# Nanobody variants against a bacterial nucleotidyl transferase domain

The target was a bacterial polymerase nucleotidyl transferase domain-containing protein, possibly represented here by a single domain. Its site combined an N-terminal helix, a strand, and the helices and tail near the C-terminus, mixing hydrophobic side chains with basic ones.

Target sequence: MTLTIVNDTLKTILARLKRELKNHYGDRLKQLIMFGSQARGDAHPDSDIDVLVVLKGEVNASEEIEKTGFIIASLSLEKDSVISCIFMDEYRFIHRSGPLLRNIRKEGIIL

Starting nanobody: ELQLVESGGGLVQAGGSLTVSCAASGFSVALENLHWSRQAPGKERELVATIDYFGDTNYADTVKGRFTISRDNAKNTLYLQMNSLKPEDTAMYYCARYVPFDAGPDDWGQGTQVTVSG

Backbone model:
Amino acid sequence: MTLTIVNDTLKTILARLKRELKNHYGDRLKQLIMFGSQARGDAHPDSDIDVLVVLKGEVNASEEIEKTGFIIASLSLEKDSVISCIFMDEYRFIHRSGPLLRNIRKEGIIL
Amino acid sequence: ELQLVESGGGLVQAGGSLTVSCAASGFSVALENLHWSRQAPGKERELVATIDYFGDTNYADTVKGRFTISRDNAKNTLYLQMNSLKPEDTAMYYCARYVPFDAGPDDWGQGTQVTVSG
Repeated sequence: MTLTIVNDTLKTILARLKRELKNHYGDRLKQLIMFGSQARGDAHPDSDIDVLVVLKGEVNASEEIEKTGFIIASLSLEKDSVISCIFMDEYRFIHRSGPLLRNIRKEGIIL
Repeated sequence: ELQLVESGGGLVQAGGSLTVSCAASGFSVALENLHWSRQAPGKERELVATIDYFGDTNYADTVKGRFTISRDNAKNTLYLQMNSLKPEDTAMYYCARYVPFDAGPDDWGQGTQVTVSG
């Protein structure tokens, strides 16, 4: 067994996540970005899969988590790791600063 | 600490073939969105080919059907196979990572010169 097989499983789950979120949000979905240890390549087998969801227009994070919870939960069941999504409006992603966004801009992988 | 080293360039006759390579260190080519770009003297750098995280590829119209981008995860190396070369393909070829956000340029390597005589 190779790391390629493990990476293919992650890529398959992320491709499904992208498809499901695109179906849900349509053109409102501006970017989907993996970050954290999976994006850096130093993930532990039990590491979370951290994903930033950048949406057009105003974003209430709690509301978006509620609306997409079944998608995230369903996909998380197919992997030993938890999929954790952060929701953010496009203006904030482009213009705000801070450690999290700085790391995502440097190390993130556009999905 | 991230490094990209291009190699394999040279002089080739029109109609010929050449493969250029990009050896990566400090990151995994399997996890990245990667591309080849080129710059001819006096011209702006132009995107030639991309390979994304999922393995999907895209090509500039000027090279479509002639060039193939690929990666070898075991060697941590990105390739550009160039067939049916034309004098207008003469350029310095660069590989780079594609990062999110418009805040800065991709990490560039030093480039490898491809010269097509004709």

Each chain is numbered sequentially, without an antibody numbering scheme. All structures and binding effects described here were computed, not measured.

In the starting model, binder Ala30 (CDR1) and Tyr53 (CDR2) made backbone hydrogen bonds to target Lys11, and binder Asn33 hydrogen-bonded to the backbone of target Ile110. Binder Tyr53 and Phe54 covered a patch around target Leu14 and Leu111. In CDR3, Pro100 lay against target Ile33, Arg105, Gly108 and Ile110, and Phe101 against target Ile94 and Arg105.

## Step 1: p.Arg97Pro/p.Phe101Leu

The CDR3 changes p.Arg97Pro/p.Phe101Leu reduced predicted binding and were dropped. Arg97 had only grazed target Lys106, while Phe101 had rested on target Ile94 and Arg105. The variant could not be placed reliably. Proline may have distorted the base of the loop, or leucine may have covered less surface than the ring.

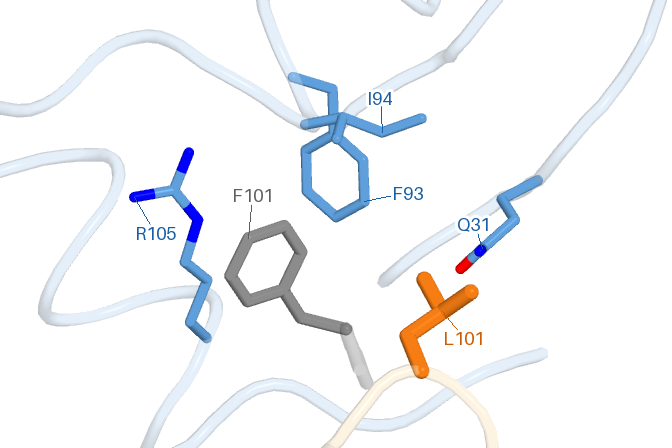
Close-up of p.Phe101Leu, overlaid on the earlier pose, with the old side chain gray, the new one orange, and target Gln31, Phe93, Ile94 and Arg105 blue. Only one of the repeated predictions is pictured each time, with dashes for its possible hydrogen bonds; the discussion ignores those that don't recur across predictions.

## Step 2: p.Glu32Ala/p.Phe54Tyr

With p.Glu32Ala/p.Phe54Tyr, predicted binding improved, and both changes were carried forward. Glu32 in CDR1 had made no consistent contact, whereas alanine brushed target Ile109. Tyr54 kept phenylalanine's contacts with target Lys11, Leu14, Ala15 and Leu111. In CDR3, Ala103 gained contact with target Arg105 as Phe101 lost it, and Pro100 left target Ile110.

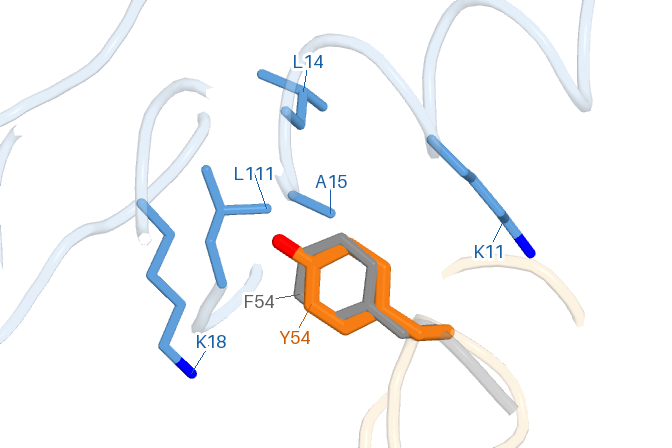
Binder p.Phe54Tyr beside target Lys11, Leu14, Ala15, Lys18 and Leu111.

## Step 3: p.Tyr54Phe

The reversal p.Tyr54Phe left predicted binding essentially unchanged, so Tyr54 stayed. Phenylalanine still met target Leu14, Ala15 and Leu111, though not Lys11. Because the hydroxyl mattered little here, the preceding gain probably came from p.Glu32Ala, perhaps by removing a carboxylate near the hydrophobic target Ile109.

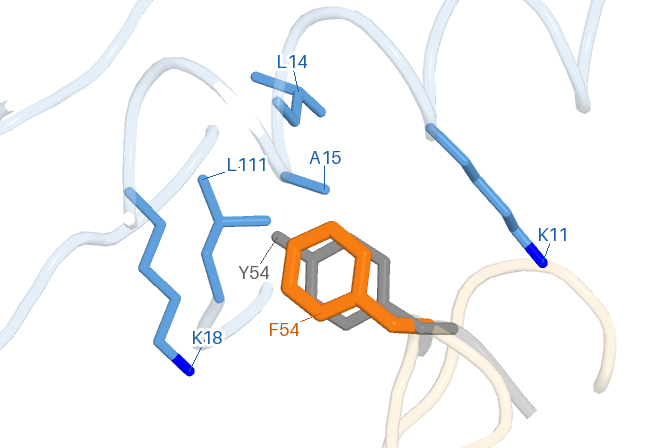
Binder p.Tyr54Phe with target Lys11, Leu14, Ala15, Lys18 and Leu111.

## Step 4: p.Leu31Ile/p.Asn33Ile

The CDR1 pair p.Leu31Ile/p.Asn33Ile was far inferior by the score and was discarded. Leu31 had lightly touched target residues Gln38 to Gly41 and Ile109, and Asn33 had bonded to the backbone of target Ile110. No dependable model of the new complex emerged. An isoleucine side chain cannot form that hydrogen bond, a plausible cause, although branching near the backbone at position 31 may also have contributed.

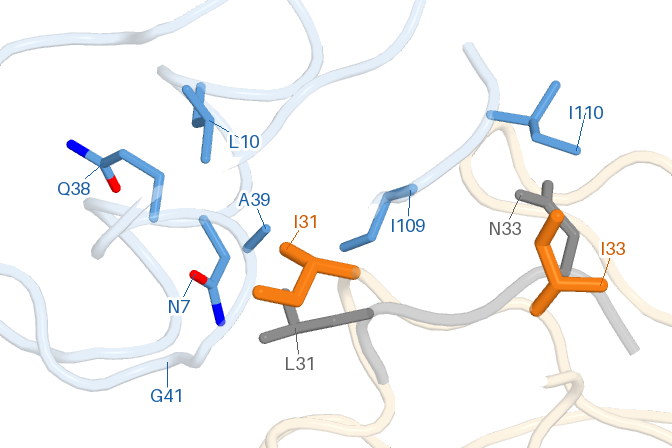
Binder p.Leu31Ile/p.Asn33Ile among target residues including Leu10, Gln38, Ile109 and Ile110.

## Step 5: p.Ala30Arg/p.Tyr53Ile

Together, p.Ala30Arg/p.Tyr53Ile improved predicted binding and gave the new best design so far. Both positions kept their backbone hydrogen bonds to target Lys11. The smaller Ile53 retained contact with target Ile109 and Leu111 but gave up tyrosine's packing against Lys11, Leu14 and Met34. Target Lys11 also exchanged a contact with binder Tyr54 for one with binder Leu31, suggesting a local rearrangement.

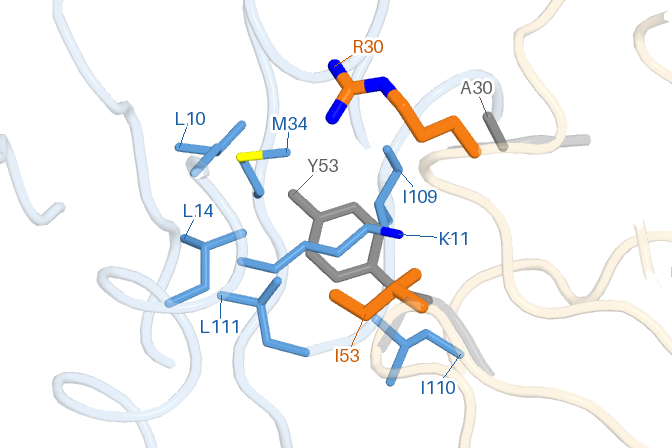
Binder p.Ala30Arg/p.Tyr53Ile with target residues including Lys11, Leu14, Met34, Ile109 and Leu111.

## Step 6: p.Asp102Asn

In CDR3, p.Asp102Asn was superior by the score and was retained. Aspartate and asparagine both lay against target Ile94, so the contacts did not explain the gain. The two are similar in shape, and a neutral amide may cost less than a carboxylate to shield from water beside a hydrophobic residue.

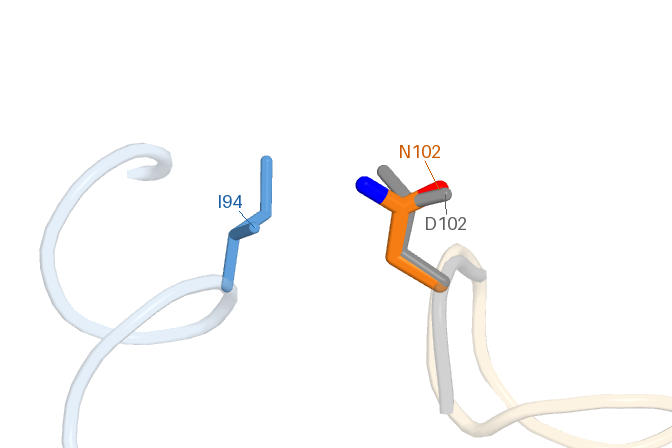
Binder p.Asp102Asn next to target Ile94.

## Step 7: p.Tyr54Trp/p.Asn102Met

After p.Tyr54Trp/p.Asn102Met, predicted binding was reduced, and neither change was kept. Tryptophan added target Leu14 to tyrosine's contacts with Ala15 and Leu111, but methionine lost target Ile94 and found no stable partner. Binder Phe101 lost target Lys30, Glu90 and its backbone hydrogen bond to Gln31, while binder Pro100 regained target Ile110. The CDR3 losses may have outweighed the added contacts, but neither change was tested alone.

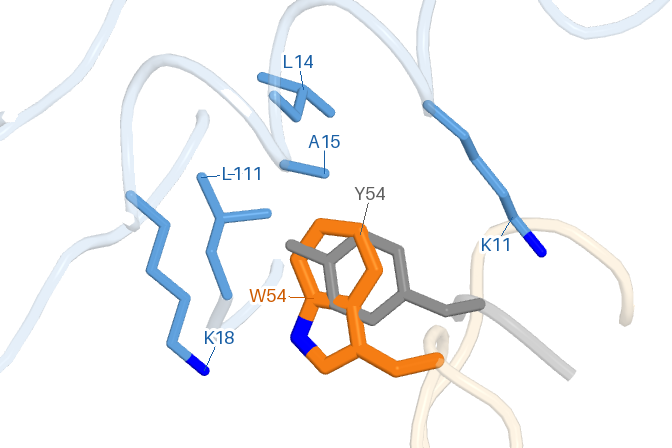
Binder p.Tyr54Trp facing target Lys11, Leu14, Ala15, Lys18 and Leu111.

## Step 8: p.Ile53Tyr

Restoring tyrosine through p.Ile53Tyr was inferior by the score, and Ile53 remained. The ring recovered its packing against target Lys11, Leu14 and Met34 while keeping all of isoleucine's contacts. Touching more of the target was therefore no advantage here. The compact isoleucine may have fitted against target Ile109 and Leu111 with less crowding.

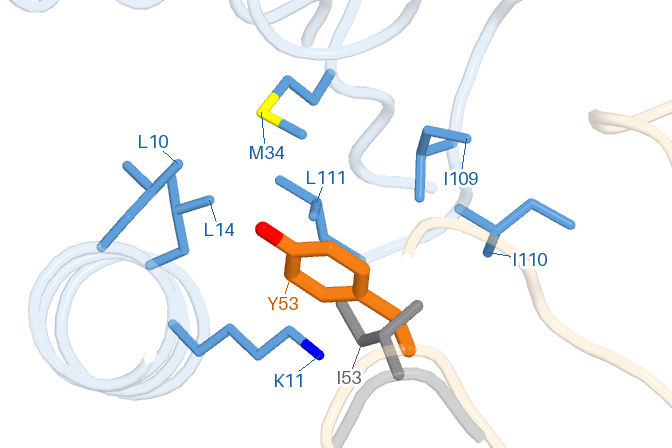
Binder p.Ile53Tyr amid target residues including Lys11, Leu14, Met34, Ile109 and Leu111.

## Step 9: p.Phe101Lys

The single change p.Phe101Lys greatly reduced predicted binding and was rejected. In the best design so far, Phe101 sat among target Lys30, Gln31, Val54, Glu90, Phe93 and Ile94, with a backbone hydrogen bond to Gln31. Lysine contacted only target Arg105. Binder Asn102 lost target Ile94 and binder Ala103 lost target Arg105, although binder Pro100 gained target Ile110. A flexible, charged chain apparently could not replace a ring in this partly hydrophobic pocket.

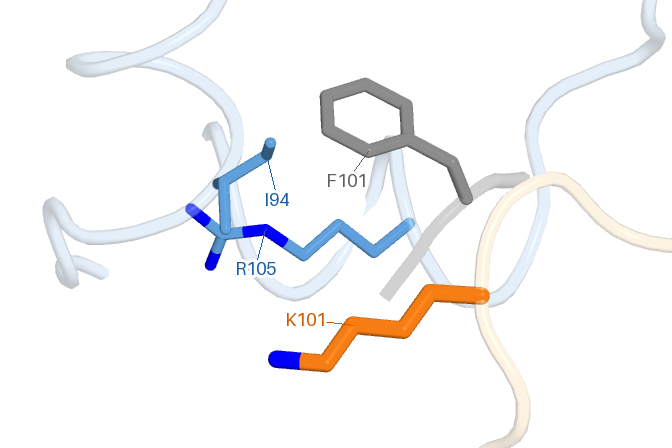
Binder p.Phe101Lys near target Ile94 and Arg105, with the old binder overlaid on the new pose.

## Step 10: p.Arg30Ser

With p.Arg30Ser in CDR1, predicted binding was reduced, so arginine stayed. Serine preserved the backbone hydrogen bond to target Lys11 but lost arginine's contact with target Asn7. Arginine's reach, or its positive charge near target Asp8, may have accounted for the difference.

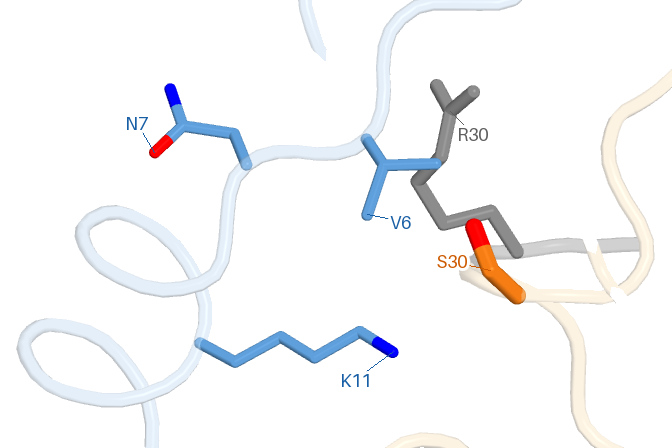
Binder p.Arg30Ser alongside target Val6, Asn7 and Lys11.

## Step 11: p.Arg30Tyr

At the same position, p.Arg30Tyr was far inferior by the score and was not adopted. Tyrosine kept arginine's contacts, added packing against target Lys11 and hydrogen-bonded to target Asp8, so the local contacts did not explain the result. Across the interface, binder Pro100 gained target Ile110, but binder Phe101 lost target Lys30, Glu90 and the bond to Gln31, as in step 7. Accommodating the ring may have shifted CDR3 in its pocket.

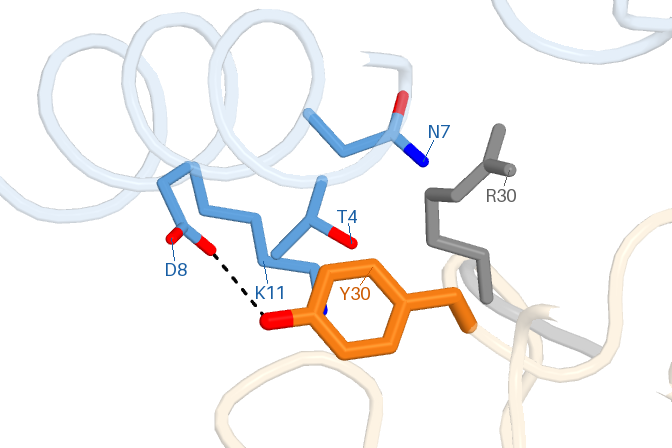
Binder p.Arg30Tyr beside target Thr4, Asn7, Asp8 and Lys11.

## Step 12: p.Pro100Gln

The CDR3 change p.Pro100Gln sharply reduced predicted binding, and proline was kept. Pro100 had nestled against target Ile33 and Gly108, whereas the placement of the glutamine variant was uncertain. Proline probably supplied both a compact nonpolar surface and a backbone restraint that oriented the neighboring Phe101.

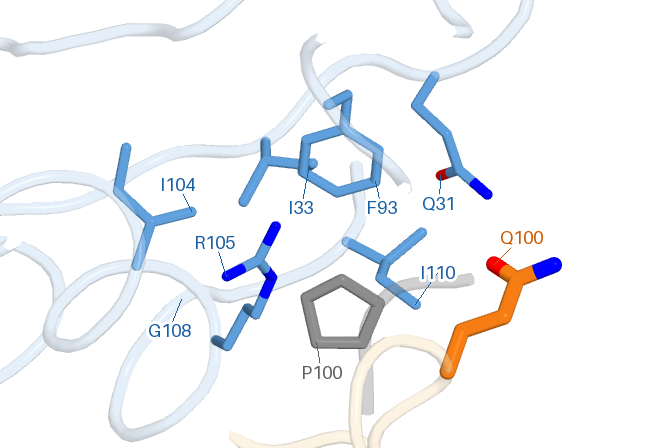
Binder p.Pro100Gln with target residues including Ile33, Phe93, Arg105 and Gly108.

## Step 13: p.Tyr54Phe

Applied to the best design so far, p.Tyr54Phe was inferior by the score, unlike in step 3, and Tyr54 stayed. Phenylalanine added target Leu14 to the contacts with Ala15 and Leu111. Binder Asn102 gained a hydrogen bond to the backbone of target Ile94, and binder Phe101 lost target Lys30. No hydrogen bond to the target accounted for tyrosine's advantage, which seemed to depend on the changes adopted in between.

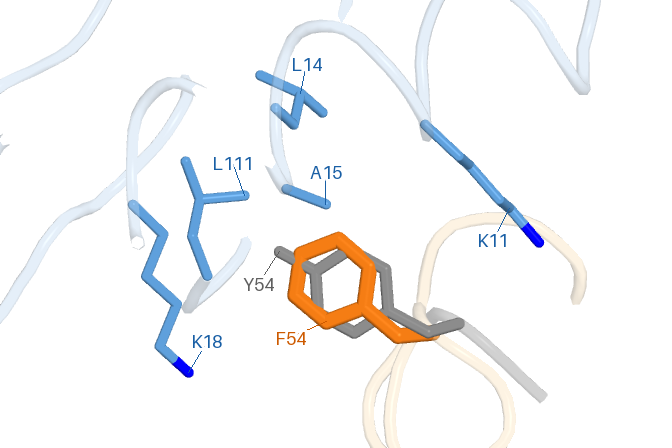
Binder p.Tyr54Phe opposite target Lys11, Leu14, Ala15, Lys18 and Leu111.

## Step 14: p.Phe101Lys/p.Ala103Gly

The combination p.Phe101Lys/p.Ala103Gly reduced predicted binding by a wide margin and was dropped. Lys101 kept the backbone hydrogen bond to target Gln31 but none of the ring's packing, and Gly103 only skimmed target Arg105, where alanine had rested. Since lysine alone had been very costly in step 9, the effect of glycine could not be judged. The backbone bond apparently did not compensate for the missing ring.

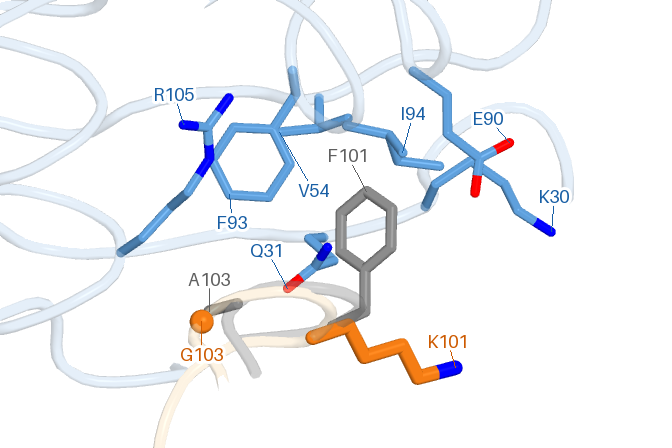
Binder p.Phe101Lys/p.Ala103Gly with target residues including Gln31, Val54, Phe93, Ile94 and Arg105.

## Step 15: p.Asn102Gly

Removing a CDR3 side chain through p.Asn102Gly improved predicted binding, and the change was carried forward. Asparagine had lain against target Ile94, which glycine scarcely reached, so direct contact did not explain the gain. Glycine allows backbone angles that are unfavorable for most residues and may have eased the turn beside Phe101.

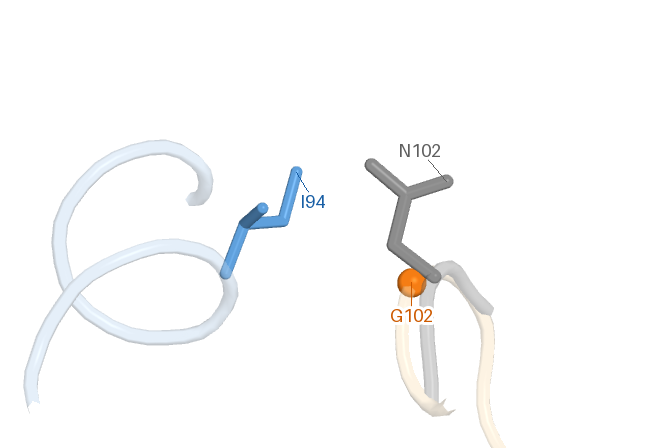
Binder p.Asn102Gly next to target Ile94.

## Step 16: p.Asn33Ile/p.Tyr54Ile

The variant p.Asn33Ile/p.Tyr54Ile was far inferior by the score and was set aside. Asn33 had bonded to the backbone of target Ile110, and Tyr54 had covered target Leu14, Ala15, Lys18 and Leu111. The new complex could not be modelled with confidence. Its resemblance to step 4 cast suspicion on the shared p.Asn33Ile, but that change was never isolated, and losing the ring at position 54 may also have mattered.

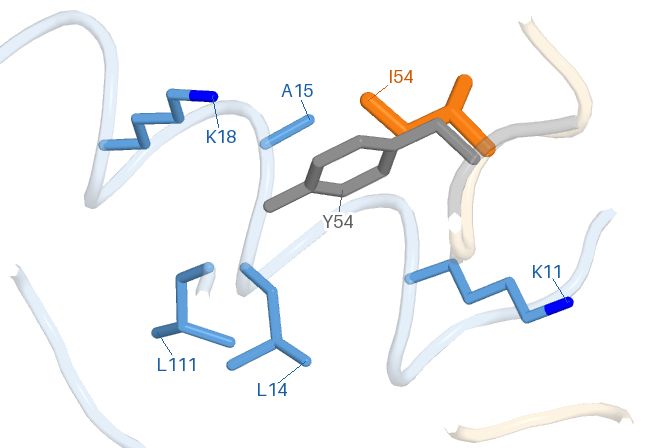
Binder p.Tyr54Ile, overlaid on the earlier pose, with target Lys11, Leu14, Ala15, Lys18 and Leu111.

## Combined changes: p.Ala30Arg/p.Glu32Ala/p.Tyr53Ile/p.Phe54Tyr/p.Asp102Gly

The design from step 15 was the best overall. It was far superior to the start by the score, and its interface was predicted with confidence.

Final nanobody: ELQLVESGGGLVQAGGSLTVSCAASGFSVRLANLHWSRQAPGKERELVATIDIYGDTNYADTVKGRFTISRDNAKNTLYLQMNSLKPEDTAMYYCARYVPFGAGPDDWGQGTQVTVSG

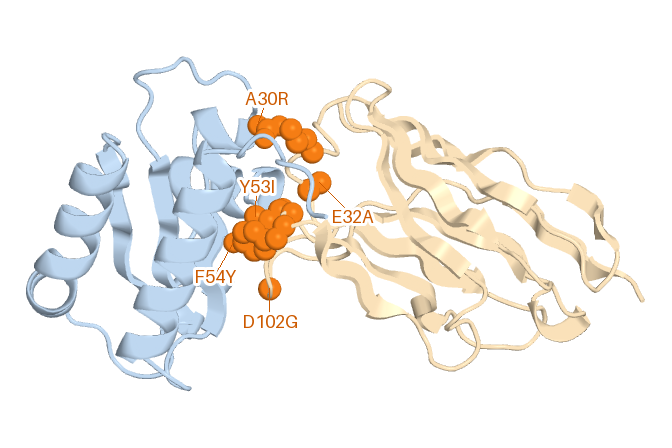
The whole final complex, with the target pale blue, the binder pale orange and the side chains that differ from the start as orange spheres.

## What the predictions favored for this target

In CDR3, the predictions favored proline at position 100, against target Ile33, Phe93, Arg105 and Gly108, followed by phenylalanine at 101 in the pocket around target Val54, Phe93 and Ile94. Position 102 did best with glycine, then asparagine, then aspartate, and binder Ala103 rested on target Arg105.

In CDR2, they favored a compact isoleucine at 53 against target Ile109 and Leu111. At 54, an aromatic ring covered target Leu14, Ala15, Lys18 and Leu111, with tyrosine matching or surpassing phenylalanine.

In CDR1, they favored a long, positive side chain at 30, where arginine formed a salt bridge with target Asp8 in the final model. Target Lys11 made hydrogen bonds with the binder backbone at 30 and 53, despite the nearby like charges of binder Arg30 and framework Arg71. Binder Leu31 lay against target Leu10 and Lys11, alanine appeared preferable to glutamate at 32, and binder Asn33 bonded to the backbone of target Ile110.

The clearest choices to avoid were lysine at 101, glutamine at 100 and tyrosine at 30, and probably isoleucine at 33. Serine at 30 and tyrosine at 53 carried smaller penalties. Rings at 30 and 53 added contacts yet reduced predicted binding, suggesting that fit across the whole interface mattered more than extra contact at one position.